# Reviewing a minibinder against a Streptomyces I36 peptidase inhibitor

The starting design is a 72-residue minibinder that lays one strand alongside a strand of its target, a Streptomyces protein of peptidase inhibitor family I36.

Target sequence: MAGPATADSSGASAAECPPGGSLCLYEGTDFTGERFTVSSLGPGGVCVSLVDHGWGDRARSAINTHSGHAAMFLNDDCLGGPYQVPGNSSLADFGSFVPKSVWVPAD

Starting design: GLSAKLDKDNKVVILLDGKKLERIESPVIPDFNVKIEDVEIEAYEKGDNLYVVVEAKGNQDVKIFSIKDLLQ

Predicted complex (target, then binder):
């Protein structure tokens, strides 16, 4: 539905994954709903527990704007995977996979 | 120690002992109509990294910095 520009908050999330070095996880499929974004600005890749951030059961799609791969994992310690999100790519529907941790590359 | 706050332009400022150490020019949360009083920010250290966590209206952004690089 095309409403007034100020009325539809659902349309903003997919267009707003920051370019150039973020992994964006979305609560809904097709990059909809609330967003969890992670970027490593240090020299190495990092494992991030989604459980520690209240996102251990929420993510259903992803956009990766890093040039390198990012990865998602079944457990909260970057074990049980990887389910990769290639650089500059996206996954619109995780299906039955529910990630509890992610690994993001350095920029 | 190390901490973080948002400035008036919703940019992250990292502080050492309450003194400004670094300002991150990239917005952490999407740049639309989020008032600064609706934004929560916290920071914590884990291993060699500082995690700066910004949350607004159910969205969360995490930026991860090398503590060594911040202190140079």
């Amino acid at each position: 539905m095309a409403g007034p520009a100020t009325a539809d908050s659902s349309g903003a999330s997919a267009a707003e994954c920051p370019p150039g070095g973020s992994l964006c996880l979305y609560e809904g499929t097709d990059f909809t709903g609330e967003r969890f974004t992670v970027s490593s600005l240090g020299p190495g890749g990092v494992c991030v527990s989604l459980v520690d951030h209240g996102w251990g059961d929420r993510a259903r799609s992803a956009i990766n704007t890093h040039s390198g791969h990012a990865a998602m994992f079944l457990n909260d310690d970057c074990l049980g995977g990887p389910y990769q999100v290639p650089g500059n790519s996206s996954l619109a529907d995780f299906g039955s996979f529910v990630p509890k941790s992610v690994w993001v590359p350095a920029d | 120690g190390l901490s973080a706050k948002l400035d008036k332009d919703n940019k992250v400022v990292i502080l050492l002992d309450g003194k400004k150490l670094e300002r991150i020019e990239s917005p952490v949360i999407p740049d639309f109509n989020v008032k600064i009083e609706d934004v929560e920010i916290e920071a914590y250290e884990k291993g060699d990294n500082l995690y700066v966590v910004v949350e607004a209206k159910g969205n969360q952004d995490v930026k991860i910095f090398s503590i060594k690089d911040l202190l140079q």

Binder Q60, V62 and I64 form backbone hydrogen bonds with target R35, T37, S39 and L41, and between them pack against target F36, V38, V46 and H53. Binder Y44 and Q60 hydrogen-bond to that histidine, while binder P30, N59 and D61 meet target R35.

Structures and binding effects here are computed rather than measured, so treat them as plausible guesses. Each variant is compared with its parent, the best design up to that point.

## Y to T at position 51

Binder Y51, on a strand, grazes target V46, C47 and V48. With threonine in its place, the predicted effect is strongly negative. The variant cannot be placed reliably on the target. The tyrosine's contacts are light, so its ring may matter more for supporting the binder's fold.

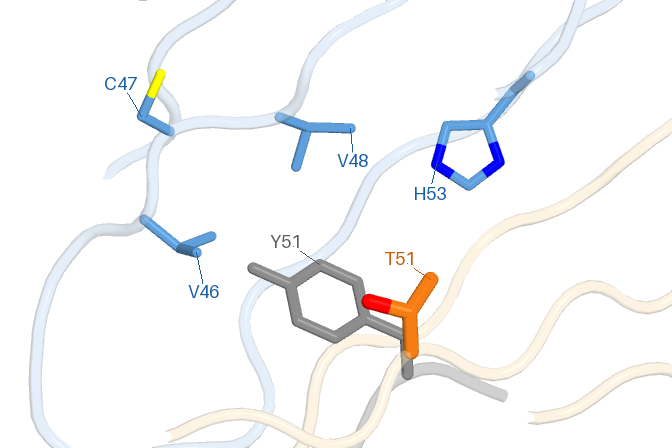
Y to T at position 51, with the old side chain gray, the new one orange, and target V46, C47, V48 and H53 blue. Here and below, any dashes link polar atoms that lie close in one sampled model; a bond that most other predictions lack is treated as absent in the text.

## P to V at position 30

Binder P30, in the first helix, rests against target R35. Changing it to valine has a positive predicted effect, and this variant becomes the parent. V30 makes no lasting target contact, but binder D31 and F32 now pack against R35. Removing the rigid proline may let the helix settle more favorably.

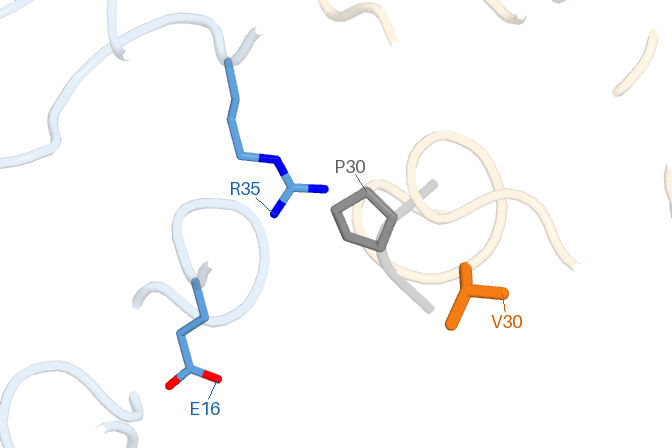
P to V at position 30, with target E16 and R35.

## D to E at position 61

Binder D61 initially formed a salt bridge with target R35, but in this parent it only brushes target T37. Glutamate keeps the charge and adds a carbon, and the predicted effect is strongly negative. E61 packs against T37, and binder K46 gains a salt bridge with target D52. These added contacts do not explain the decline.

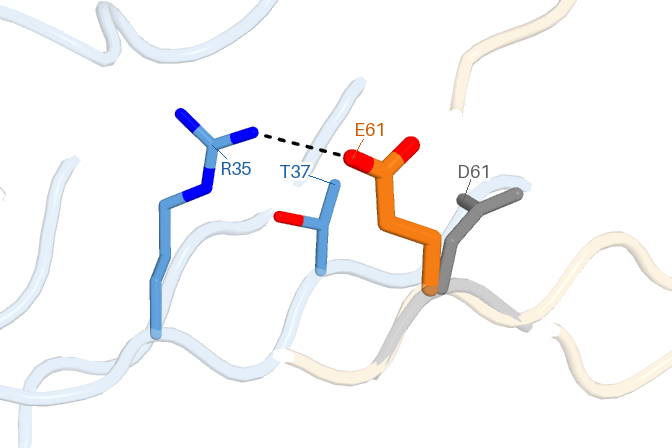
D to E at position 61, with target R35 and T37.

## S to A at position 26

Alanine replaces binder S26, a loop residue with no persistent target contact. The predicted effect is negative. A26 also stays clear of the target, while binder D31 and F32 lose their packing against target R35. The serine hydroxyl may help position the helix that follows.

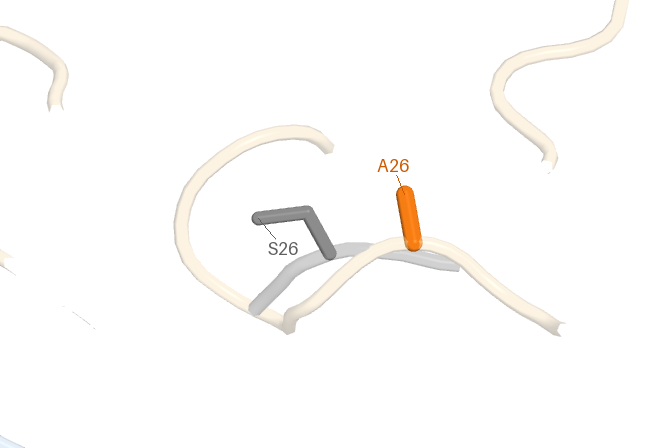
S to A at position 26, with no target residue near enough to draw.

## N to A at position 59

Binder N59, early in the pairing strand, hydrogen-bonds to the backbone of target R35. Trimming it to alanine has a large negative predicted effect. That bond disappears and binder D31 and F32 come off R35, although binder Y51 gains a bond to the backbone of target C47. Asparagine probably helps organize this end of the interface.

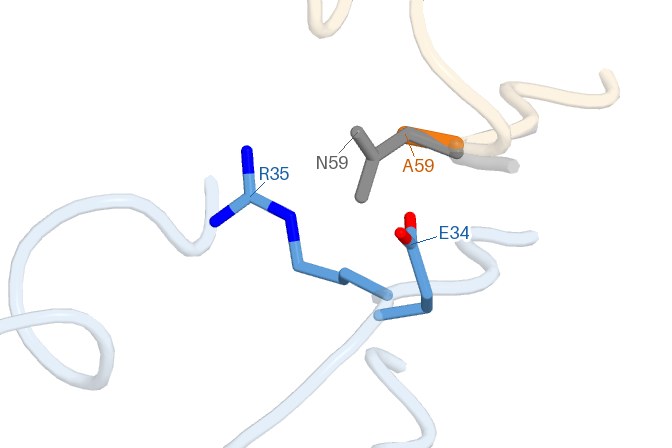
N to A at position 59, with target E34 and R35.

## I to V at position 41

Binder I41 sits on a strand without consistently touching the target, and valine shortens it by one carbon. The predicted effect is positive, so V41 joins V30 in the parent. Valine does not engage the target either. A subtle adjustment of the binder's own packing is possible, but the contacts offer no explanation.

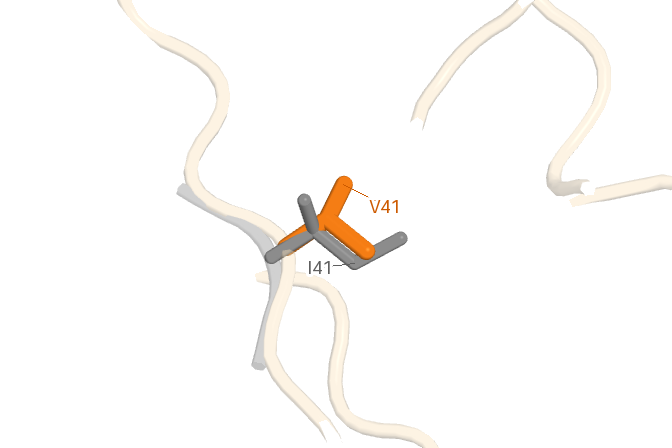
I to V at position 41, with no target residue close enough to show.

## Q to E at position 60

Binder Q60 pairs with the target strand, packs against target F36 and H53, and hydrogen-bonds to both the backbone and side chain of H53. For glutamate, the predicted effect is about neutral, and the parent stays. E60 loses the bond to the histidine's backbone but keeps the other contacts, suggesting that this bond is dispensable when shape and polarity are similar.

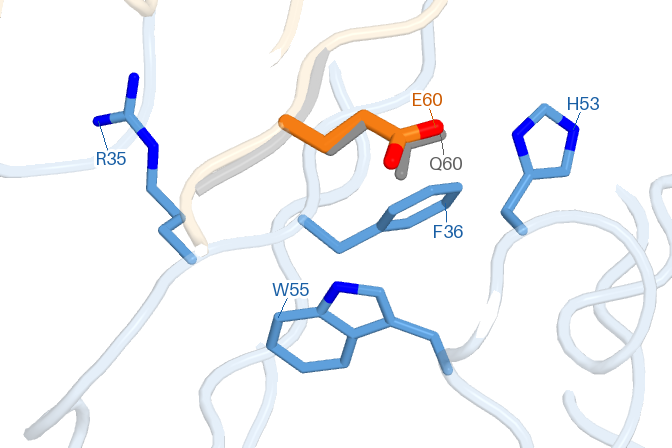
Q to E at position 60, with target R35, F36, H53 and W55.

## Q to Y at position 60

Tyrosine puts an aromatic ring where binder Q60 meets target F36 and H53. Here the predicted effect is negative. Y60 reaches target W55 and new contacts appear elsewhere, but the hydrogen bond to the H53 side chain is lost, as is binder V62's packing against H53. The extra surface apparently cannot make up for a poorer fit to the histidine.

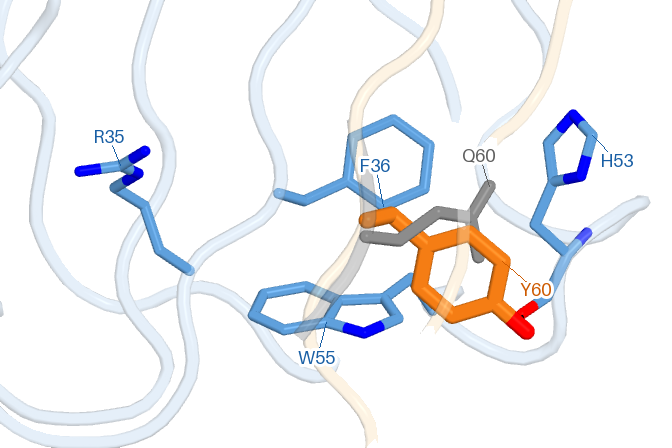
Q to Y at position 60, with target R35, F36, H53 and W55.

## Q to M at position 60

Methionine replaces the amide that binder Q60 presents to target H53 with a largely nonpolar group. The change carries a negative predicted effect. M60 preserves strand pairing and packing but loses both hydrogen bonds to H53. Taken together, the variants at this position point to the bond with the histidine side chain as the valuable one.

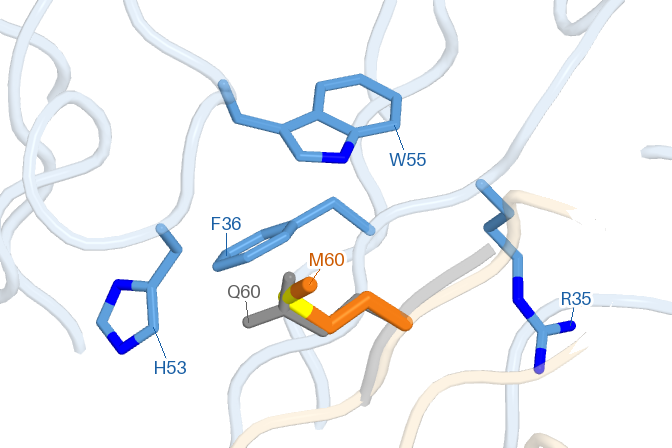
Q to M at position 60, with target R35, F36, H53 and W55.

## F to K at position 32

Binder F32, in the first helix, lies against target A15 and R35. When it becomes lysine, the predicted effect is strongly negative. K32 holds no target contact, binder P27 leaves target P18, and binder D31 loses its salt bridge with R35. An aromatic ring can lie along an arginine, whereas a positive charge probably repels it.

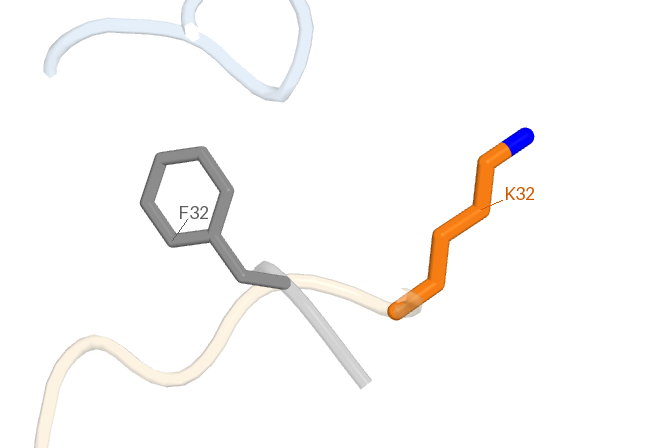
F to K at position 32, with the old binder laid onto the new pose and no target residue near enough to draw.

## G to E at position 58

Binder G58, in the loop before the pairing strand, hydrogen-bonds through its backbone to target R58. Glutamate here has a sharply negative predicted effect. No reliable bound arrangement emerges, despite the opposite charge nearby. The loop may need a backbone shape that only glycine adopts easily.

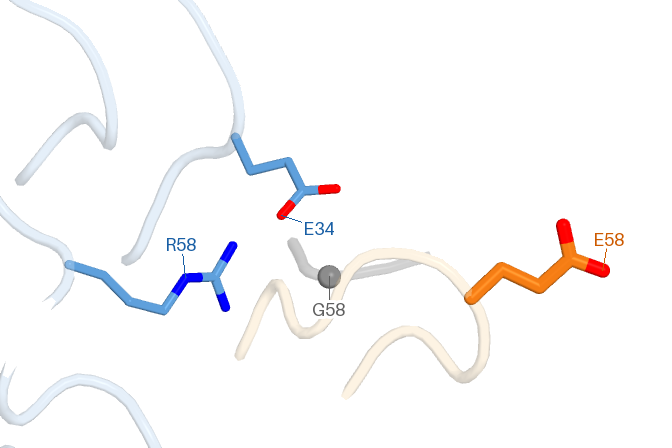
G to E at position 58, with the variant laid onto the parent's pose beside target E34 and R58.

## N to D at position 59

In this parent, binder N59 touches target E34 as well as bonding to the backbone of target R35. Aspartate adds a charge to nearly the same shape, and its predicted effect is strongly negative. D59 keeps the bond and packs against R35, but leaves E34, while binder F32 comes off R35. The bond alone thus seems insufficient, and repulsion from E34 may contribute.

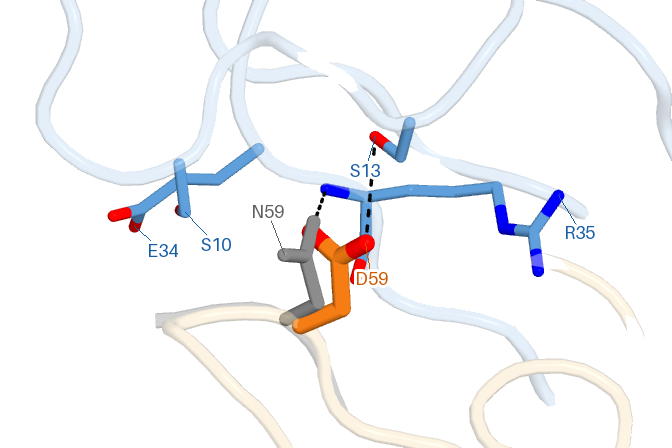
N to D at position 59, with target S10, S13, E34 and R35.

## D to S at position 69

Serine replaces binder D69, which sits in the second helix and just reaches target P43. A large negative predicted effect follows. S69 keeps that faint touch, yet binder P27 loses its packing against target P18, and target R35 loses its salt bridge with binder D31 and its packing with binder F32. The local contacts do not account for this shift.

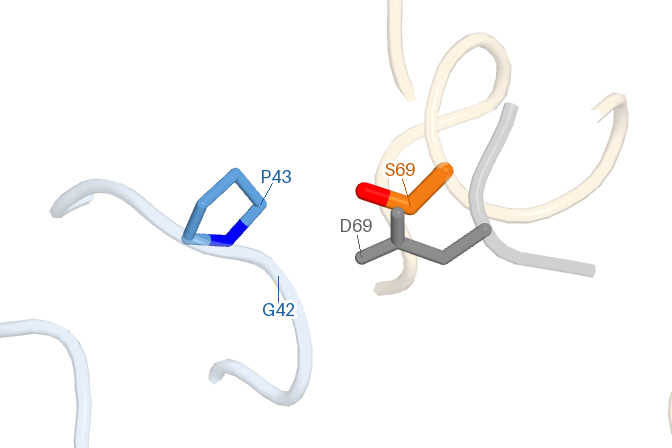
D to S at position 69, with target G42 and P43.

## D to A at position 31

Binder D31 packs against target R35 and forms a salt bridge with it. With alanine, the predicted effect is strongly negative. A31 has no lasting target contact, and binder P27 and F32 lose their packing against target P18 and R35, respectively. The charge pair likely anchors the first helix.

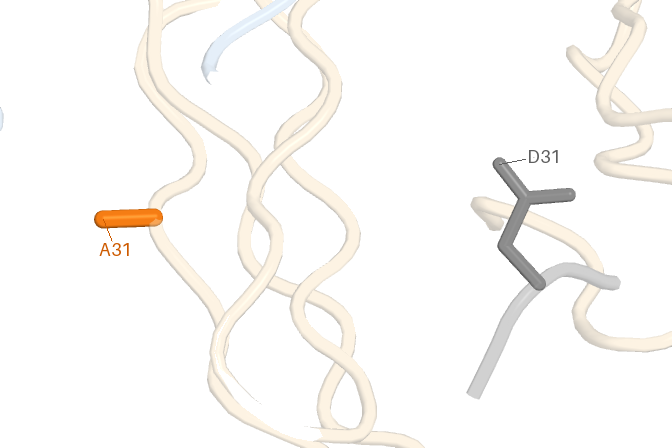
D to A at position 31, with the old binder laid onto the new pose and no target residue close enough to show.

## D to A at position 69

Alanine removes the carboxylate from binder D69, which skims target P43. The predicted effect is heavily negative, and the complex has no dependable structure. Since serine also fares badly, the aspartate may serve the binder's own structure or charge balance.

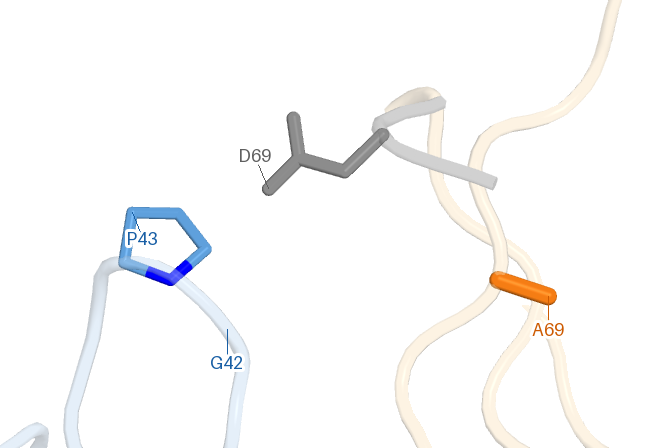
D to A at position 69, with the variant laid onto the parent's pose beside target G42 and P43.

## N to Y at position 59

Tyrosine takes the place of binder N59, which contacts target E34 and the backbone of target R35. This has a strongly negative predicted effect. Y59 packs against both residues but lacks the hydrogen bond. Alongside alanine and aspartate, this suggests that the site needs a compact, uncharged hydrogen-bonding group.

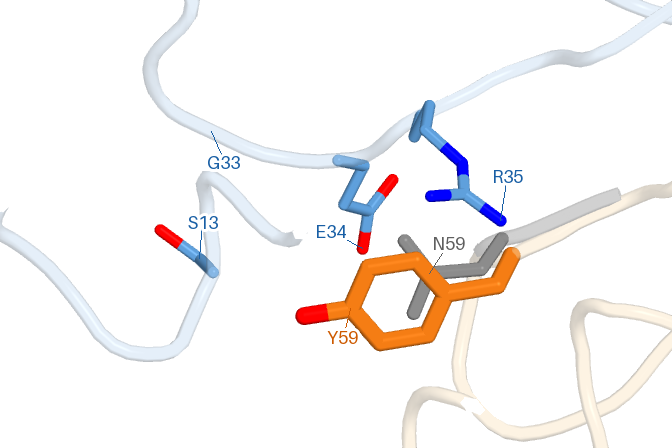
N to Y at position 59, with target S13, G33, E34 and R35.

## S to V at position 66

Binder S66, late in the pairing strand, lightly touches target G42 and P43. For valine, the predicted effect is negative. V66 makes the same faint contacts, which leaves the result unexplained, though a small polar residue may sit more comfortably beside this target loop.

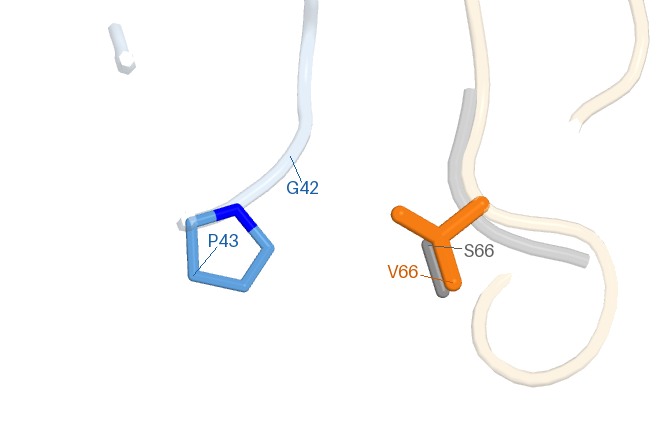
S to V at position 66, with target G42 and P43.

## The resulting design

The best design combines P to V at position 30 with I to V at position 41. Relative to the start, the predicted effect is strongly positive and the modelled interface is confident, although neither valine holds a steady contact with the target.

Final sequence: GLSAKLDKDNKVVILLDGKKLERIESPVIVDFNVKIEDVEVEAYEKGDNLYVVVEAKGNQDVKIFSIKDLLQ

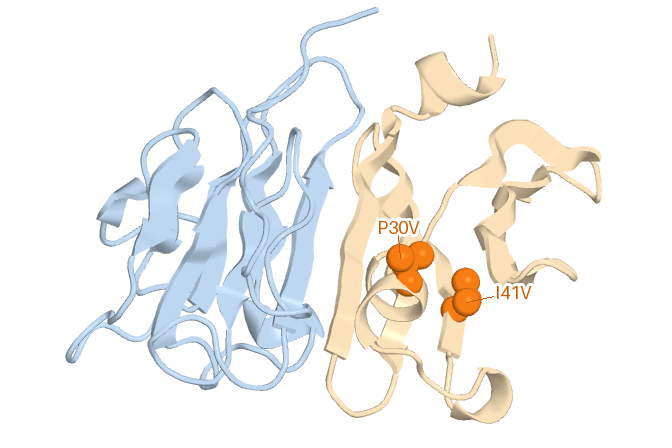
The final complex, with the target pale blue, the binder pale orange, and the changed side chains V30 and V41 as orange spheres.

## What this target wants from a binder

The predictions favor a strand that pairs with the target from R35 to L41. Nonpolar binder V62 and I64 cover target F36, V38 and V46, while binder K63 and F65 lie against target L41. Target H53 is met by binder Y44 and position 60, where glutamine or glutamate can hydrogen-bond to its side chain and tyrosine and methionine fare worse.

Around target R35, the predictions favor an acid at binder position 31, an aromatic ring at 32 and asparagine at 59, preceded by glycine at 58. They argue against a positive charge at 32 and against shrinking, enlarging or acidifying 59.

Binder residues with little direct contact matter too. The predictions favor valine at 30 and 41, along with keeping S26, Y51, D61, S66 and D69, so avoid assuming that a lightly engaged position is free to change.